Student: What surface does this antibody Fv cover on its target, a DUF2185 domain-containing protein from Pseudomonadota?

Target: MFDDLRLGVYCCGHVFRRERAVLLVVRDGTDWQFLCGGVDHSDPDEPYHVCIAGLLDEDGTLAEVSDLAPDAEAERQRPGADWLRTLGCH

Starting Fv: VH: QLQLQESGPGLVKPSETLTLTCTVSGGSVSSSNFLWVWIRQPPGKGLEWIGHIKYTGSTSYNPSLKSRVTVSVDTSKNQFSLKLNSVAATDTALYYCARRLSYGIGMPFDIWGQGTLVTVSS VL: QSALTQPASVSGSPGQSITISCTGTSSNIGRYNYVSWYQQHPGKAPELMIYKVSIRPSGVSDRFSGSKSGNTASLTISGLQAEDEADYYCSSPVSRNSWVFGGGTKLTVL

In silico complex, binder last:
């Protein structure tokens, strides 16, 4: 569970505009990135900085990766699917 | 649209340093969203990842080349560069610059330059 | 010697389906769901065909599909056409900041 719902996190434009679901969660150091997982990113204003509460309101299953370690990733094939986690490496 | 263009010498003598530059147009080398990448292809052979750089200067290199390679970025010229020291005939290749998204462990190289041939010969 | 093993060549007739394999290890293909495939026509730069094992970028024909099982990824091209004659490379991360390619496969359309 995310302890502070005001936690600032990053997302791609597709997630911000609610055009696509979050399929990839990345910890870059201590930062959180919630991403659609695609390669077609042309939005010059990315990344967007939002509160985690807004993302959780749209998809409560994001709380399942609240224990993701710094520099690690989690990915899934579709909303509601199990997360595949990759531990951080140097 | 974003484009990448390699430039540099076509011929380098053995033991010298190869320097190549990639010019980014239609986008910014300073974007935090992307890594800037060097990949090479010896004649008639496969692709080899050389290394990459973020706009911050953070780099990663192929372990087999790490002792000889330096990648750098010049934000004022919107360019990034490759230096390969002590070249030999086996460094003869078509050299590509490319980009990938900086997030995700394994996002692909989605945009490539057209490549520049470098021959190492005495 | 490449870190990922591909057959040197494959061939097929127009209209047939063919599959190109890419075999790695539990440290690369077996660990990550980030296999990518590139098509390279003679004299041209590689082009992205598949990423994240099975996803087609916009503009790539649905005749191209990808999959993986264990340490082996596969690219399948259905309805083979003359224009598919090219070299095909797979790739995978081996760590957060390191990449490898397969040795490449020449596809011939007979």
């Amino acid at each position: 569970m995310f302890d502070d719902l005001r936690l600032g996190v990053y997302c791609c434009g597709h997630v911000f505009r609610r055009e696509r679901a979050v399929l990839l969660v990345v910890r870059d150091g201590t930062d959180w990135q919630f991403l659609c997982g695609g390669v077609d990113h042309s939005d010059p204003d990315e990344p967007y900085h939002v509160c985690i509460a807004g993302l959780l309101d749209e998809d409560g299953t994001l709380a399942e990766v609240s224990d993701l370690a710094p520099d690690a990733e989690a990915e899934r094939q579709r909303p509601g699917a199990d997360w595949l986690r990759t531990l951080g490496c140097h | 649209q974003l484009q990448l263009q390699e430039s540099g010498p076509g011929l380098v003598k053995p033991s010298e340093t190869l320097t190549l530059t990639c010019t980014v147009s239609g986008g910014s080398v300073s974007s935090s969203n992307f890594l800037w990448v060097w990949i090479r292809q010896p004649p008639g052979k496969g692709l080899e990842w050389i290394g990459h750089i973020k706009y911050t200067g953070s780099t990663s290199y192929n372990p087999s080349l790490k002792s000889r390679v330096t990648v750098s970025v010049d934000t004022s010229k919107n360019q990034f560069s490759l230096k390969l020291n002590s070249v030999a005939a086996t460094d003869t290749a078509l050299y590509y610059c490319a980009r990938r998204l900086s997030y995700g462990i394994g996002m692909p190289f989605d945009i490539w330059g057209q490549g520049t041939l470098v021959t190492v010969s005495s | 010697q490449s870190a990922l093993t591909q057959p040197a060549s494959v061939s097929g007739s127009p209209g047939q389906s063919i599959t190109i394999s890419c075999t790695g290890t539990s440290s690369n293909i077996g660990r990550y769901n980030y296999v990518s495939w590139y098509q390279q026509h003679p004299g041209k730069a590689p082009e992205l065909m598949i990423y994240k094992v099975s996803i087609r970028p916009s503009g790539v024909s649905d005749r191209f599909s990808g999959s993986k099982s264990g340490n082996t990824a596969s690219l399948t091209i259905s309805g083979l056409q003359a224009e598919d004659e090219a070299d095909y490379y797979c790739s995978s991360p081996v760590s957060r900041n390191s990449w490898v390619f397969g040795g490449g496969t020449k596809l011939t359309v007979l």

Tutor: It covers several strands and the loops beside them. The heavy-chain CDR-H3 lies across target L35, V39, H41 and E73, with the light chain alongside. Numbering is sequential along each chain. Every structure and binding effect here is a computer prediction, not a measurement.

Student: The first trial is heavy-chain G104T/M107G. The G104 backbone hydrogen-bonds to target E73, and M107 rests on target G37. What happens?

Tutor: It scores below the start, which remains the working design. No reliable pose emerges, so contacts cannot explain the loss. Exchanging glycines may upset the loop's shape.

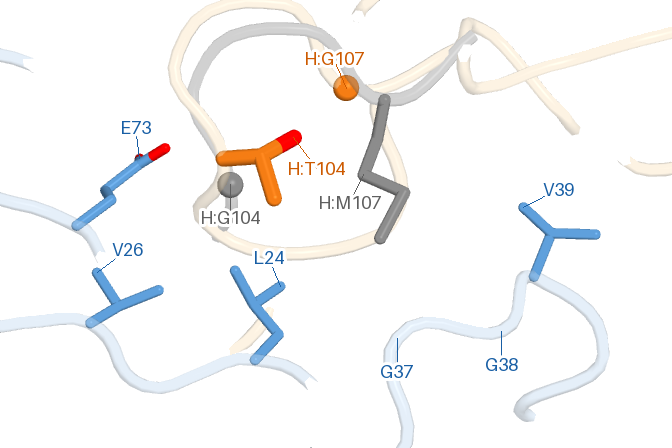
Heavy-chain G104T/M107G near target G37 and E73, with old side chains gray, new ones orange and target residues blue. Here and below, any dashes link polar atoms that lie close in one sampled model; the description keeps to bonds found in a majority of the models.

Student: What about heavy-chain N33H/M107H, where the original residues touch target E46 and G37 respectively?

Tutor: Predicted affinity falls. The pose is again uncertain, and neither mutation can be blamed alone.

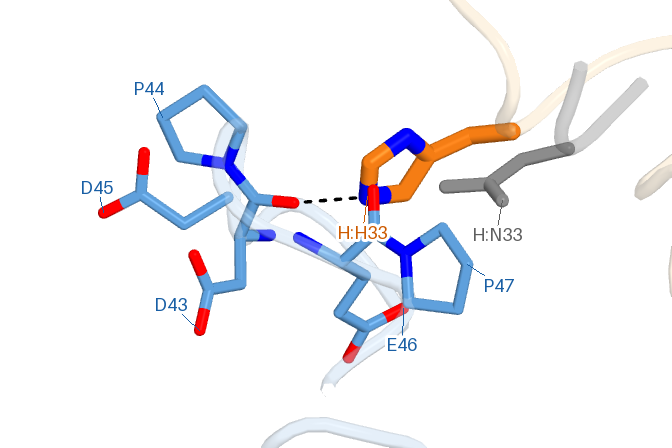
Heavy-chain N33H near target P44, E46 and P47.

Student: Light-chain I55, in CDR-L2, has no consistent target contact. What does I55R do?

Tutor: Predicted affinity rises sharply, and this becomes the working design. The arginine forms a salt bridge with target E75 and a hydrogen bond to the target R76 backbone. Its length and charge probably engage an acidic patch that isoleucine cannot use. Heavy-chain S32 and Y103 also gain hydrogen bonds to target E46.

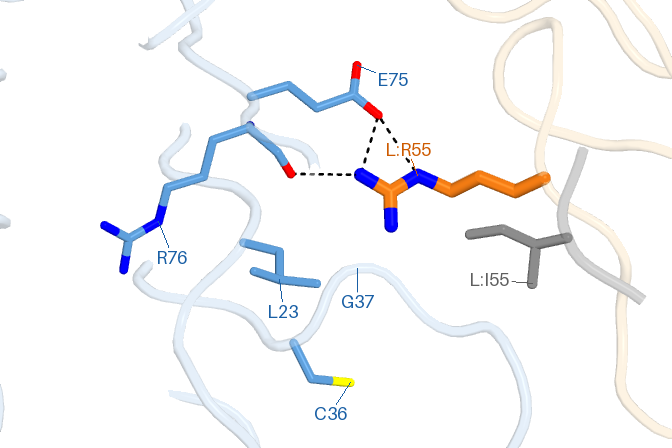
Light-chain I55R near target E75 and R76.

Student: And heavy-chain S32G, in CDR-H1, where serine now bonds to the target E46 backbone?

Tutor: It scores about level with the working design and is not kept. Glycine only grazes target E46 and P47, suggesting that the serine's bond adds little.

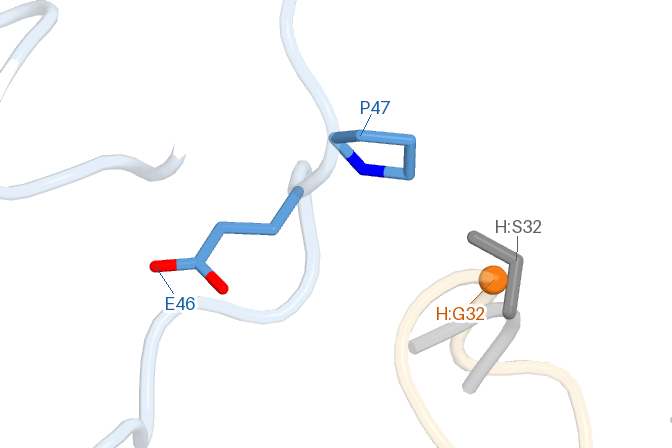
Heavy-chain S32G beside target E46 and P47.

Student: Next is heavy-chain I105F with light-chain W99H. I105 lies against target E73, while W99 has no stable contact.

Tutor: The pair scores far above the working design, and both are carried forward. F105 nestles against target V26, D71 and G88, while H99 still has no steady partner. The broad phenyl ring plausibly covers this surface better, though the trial does not separate the mutations.

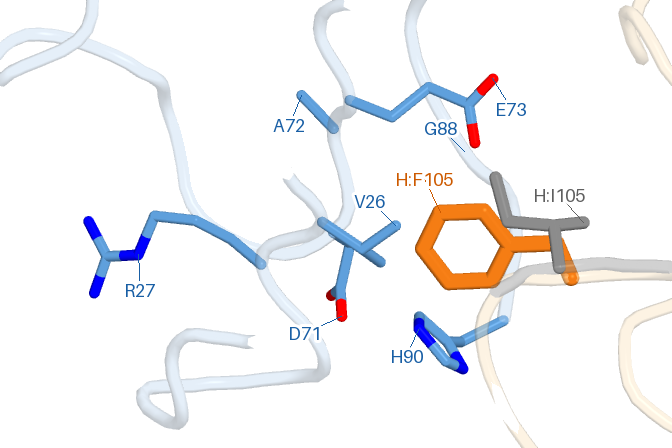
Heavy-chain I105F among target V26, D71, E73 and G88.

Student: How does light-chain Y32W/N33T fare? In CDR-L1, Y32 touches target C89 and N33 hydrogen-bonds to target E75.

Tutor: Predicted affinity is essentially unchanged, so the working design stays. W32 covers target G88 and C89, while T33 bonds to target E73 and touches T86. This looks like an even trade of contacts.

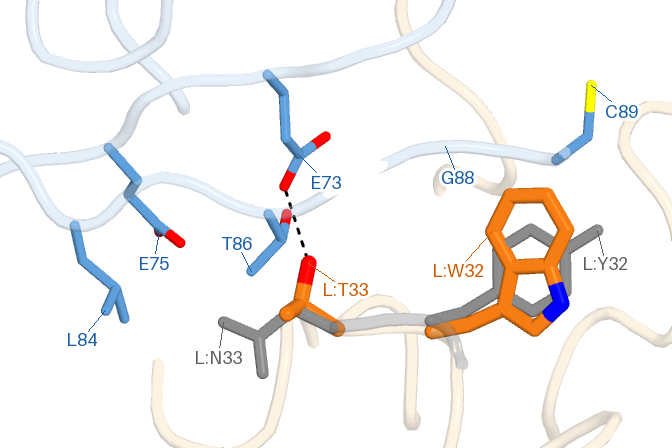
Light-chain Y32W/N33T near target E73, E75, T86 and C89.

Student: Light-chain R96, in CDR-L3, has a salt bridge with target D28. What comes of R96L?

Tutor: It scores below the working design. Leucine settles against target C89, but that nonpolar contact apparently cannot replace the charge pair.

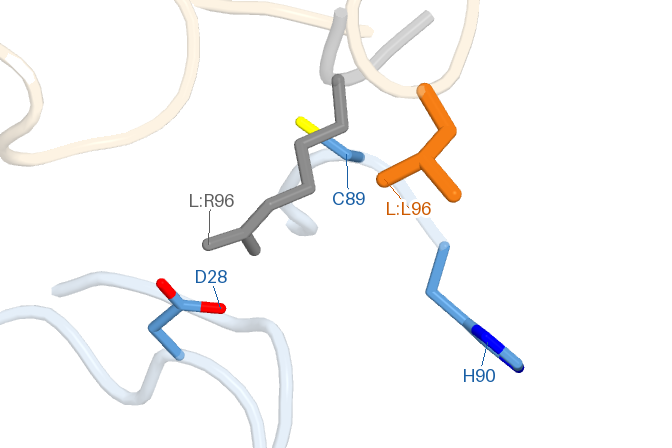
Light-chain R96L near target D28 and C89.

Student: And light-chain Y34H? This CDR-L1 tyrosine both presses against target E73 and hydrogen-bonds to it.

Tutor: Predicted affinity falls steeply. Histidine keeps both kinds of contact, so the contacts do not explain it. Tyrosine's longer reach may give better geometry.

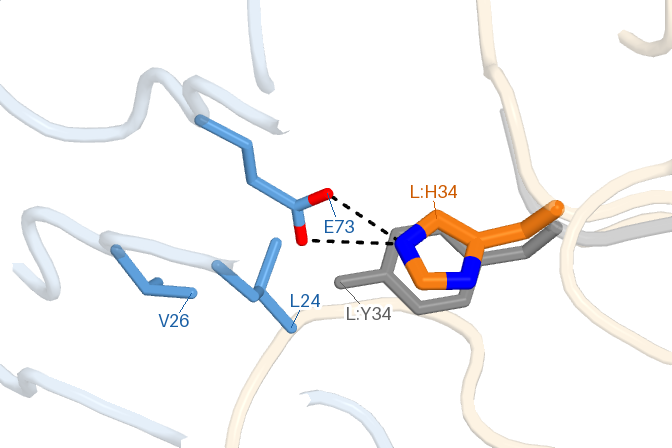
Light-chain Y34H near target L24, V26 and E73.

Student: What about heavy-chain F105I with light-chain R55K? F105 sits on target V26, D71 and G88, and R55 pairs with target E75.

Tutor: Together they score below the working design. Lysine keeps the salt bridge and bonds to the target G37 backbone, whereas isoleucine only brushes target V26, D71 and E73. Lost ring packing seems the likelier cause, although lysine may contribute.

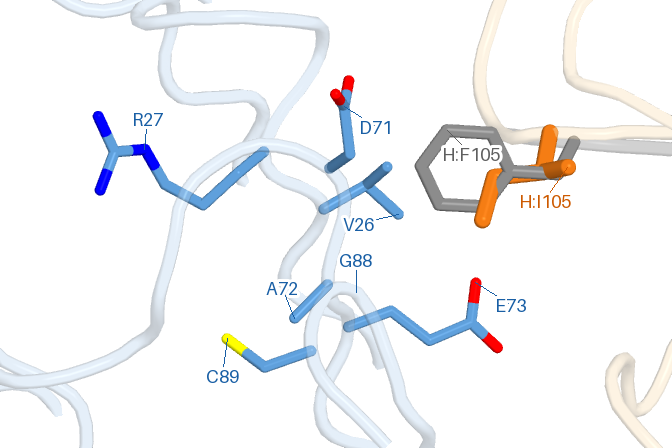
Heavy-chain F105I near target V26, D71 and E73.

Student: Heavy-chain P108, in CDR-H3, rests on target V39. How does P108L do?

Tutor: There is a large fall in predicted affinity. Leucine still meets V39, but the pose shifts, and heavy-chain F34 and L101 lose contact with target H41. Proline's rigidity probably holds the loop in position for its neighbours.

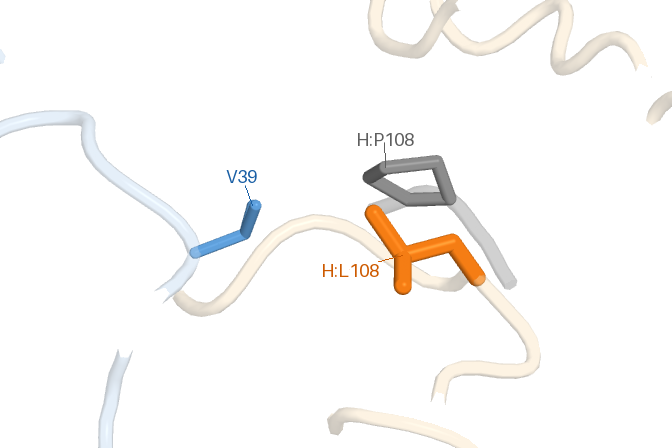
Heavy-chain P108L beside target V39.

Student: Then heavy-chain F105I/M107N? F105 covers target V26, D71 and G88, while M107 now only skims target G37, G38 and V39.

Tutor: That scores far below the working design. I105 contacts target E73 instead, including through a backbone hydrogen bond, and N107 hardly reaches target V39. Heavy-chain Y103 also loses packing against target C12 and E46, so the pair may disturb the wider loop.

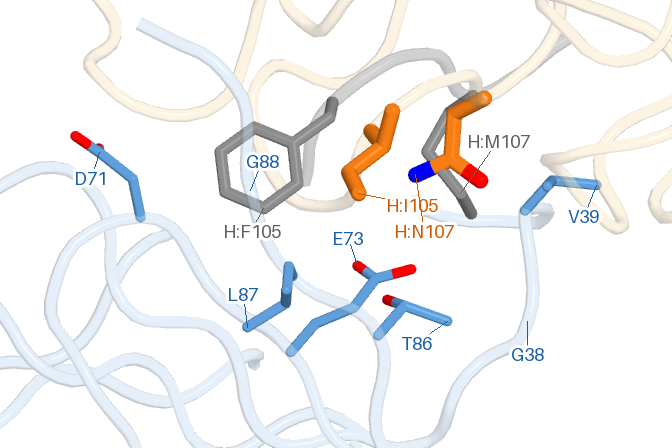
Heavy-chain F105I/M107N near target V39, D71 and E73.

Student: What of light-chain Y32F/P57M? Y32 touches target C89, and P57, in CDR-L2, grazes target V39.

Tutor: Predicted affinity holds about steady, and neither is kept. Methionine packs against V39, while phenylalanine makes only glancing contact with target G88. The changes may cancel, or both may matter little.

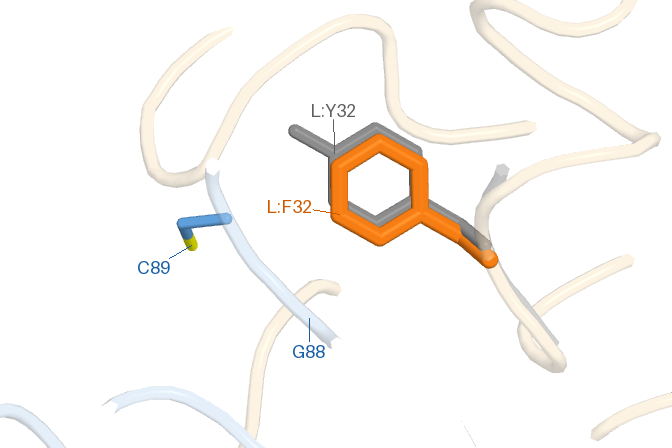
Light-chain Y32F beside target G88 and C89.

Student: And heavy-chain S32G/F34W? In CDR-H1, S32 bonds to the target E46 backbone and F34 leans on target H41.

Tutor: Predicted affinity rises, and both join the working design. W34 stays on H41, while G32 makes a backbone-to-backbone hydrogen bond with target P44. Heavy-chain S31 gains contact with P44, and heavy-chain N33 trades target E46 for P47. Since S32G alone is neutral in the earlier design, the gain may come from the larger ring, or from that ring combined with glycine's flexibility.

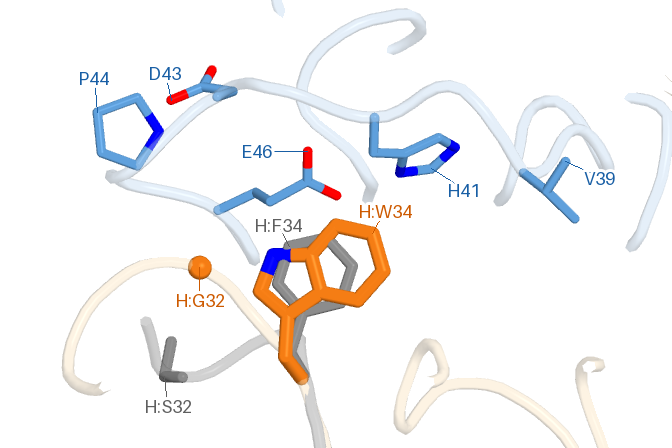
Heavy-chain S32G/F34W near target H41, P44 and E46, with the old binder laid onto the new pose.

Student: Now heavy-chain F105L with light-chain P57L. Here F105 contacts target V26, D28, D71 and A72, and P57 skims target V39.

Tutor: This pair scores far below the working design. L105 retains only V26 and A72, L57 still just skims V39, and the new CDR-H1 contacts with target P44 and P47 disappear. Leucine may be too small to replace the ring, though its effect is not isolated.

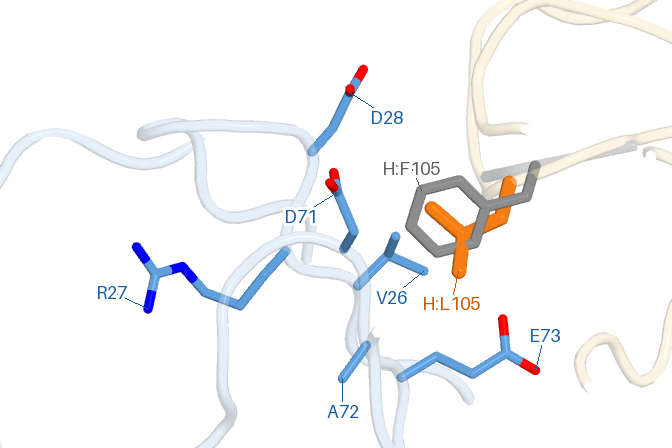
Heavy-chain F105L near target V26, D28, D71 and A72.

Student: What does heavy-chain Y103I do? This CDR-H3 tyrosine touches target C12, L35, H41, E46 and P47, and hydrogen-bonds to E46.

Tutor: Predicted affinity falls a long way. Isoleucine keeps only L35. It likely lacks the reach to fill this site, and it has no hydroxyl to offer E46.

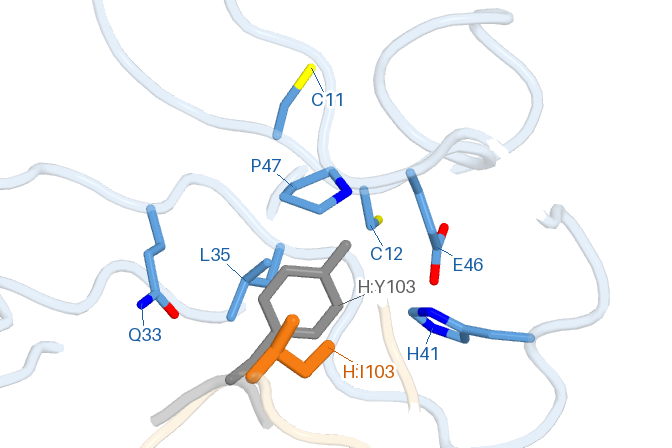
Heavy-chain Y103I among target C12, L35, H41, E46 and P47.

Student: Which design comes out best overall?

Tutor: The one carrying heavy-chain S32G/F34W/I105F and light-chain I55R/W99H. It scores far above the start, with a confidently modelled interface.

Final Fv: VH: QLQLQESGPGLVKPSETLTLTCTVSGGSVSSGNWLWVWIRQPPGKGLEWIGHIKYTGSTSYNPSLKSRVTVSVDTSKNQFSLKLNSVAATDTALYYCARRLSYGFGMPFDIWGQGTLVTVSS VL: QSALTQPASVSGSPGQSITISCTGTSSNIGRYNYVSWYQQHPGKAPELMIYKVSRRPSGVSDRFSGSKSGNTASLTISGLQAEDEADYYCSSPVSRNSHVFGGGTKLTVL

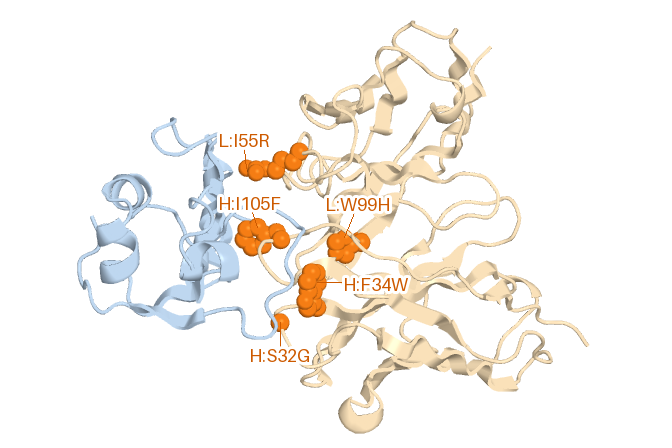
The whole final complex, with the target pale blue, the binder pale orange and side chains that differ from the start as orange spheres.

Student: So what does this target want from a binder?

Tutor: The predictions favor aromatic packing supported by positive charges. In the heavy chain, that means tyrosine at 103 against target L35, H41 and E46, phenylalanine at 105 over target V26 and D71, and proline at 108 on target V39. Heavy-chain G32 and W34 together suit the target loop bearing H41 and P44.

In the light chain, they favor basic side chains facing the target's acids: R55 at target E75, R96 at target D28 and D71, and the unvaried K52 at target E73 and E75. Light-chain position 34 does much better with tyrosine than histidine against target E73.

They argue against replacing the rings at heavy-chain 103 and 105 with aliphatic side chains, or putting leucine in place of heavy-chain P108 or light-chain R96. Replacing heavy-chain M107 also looks risky, although the evidence there, as at 105, comes only from paired mutations. The changes tried at light-chain 32, 33 and 57 bring no predicted gain, even where they add contacts.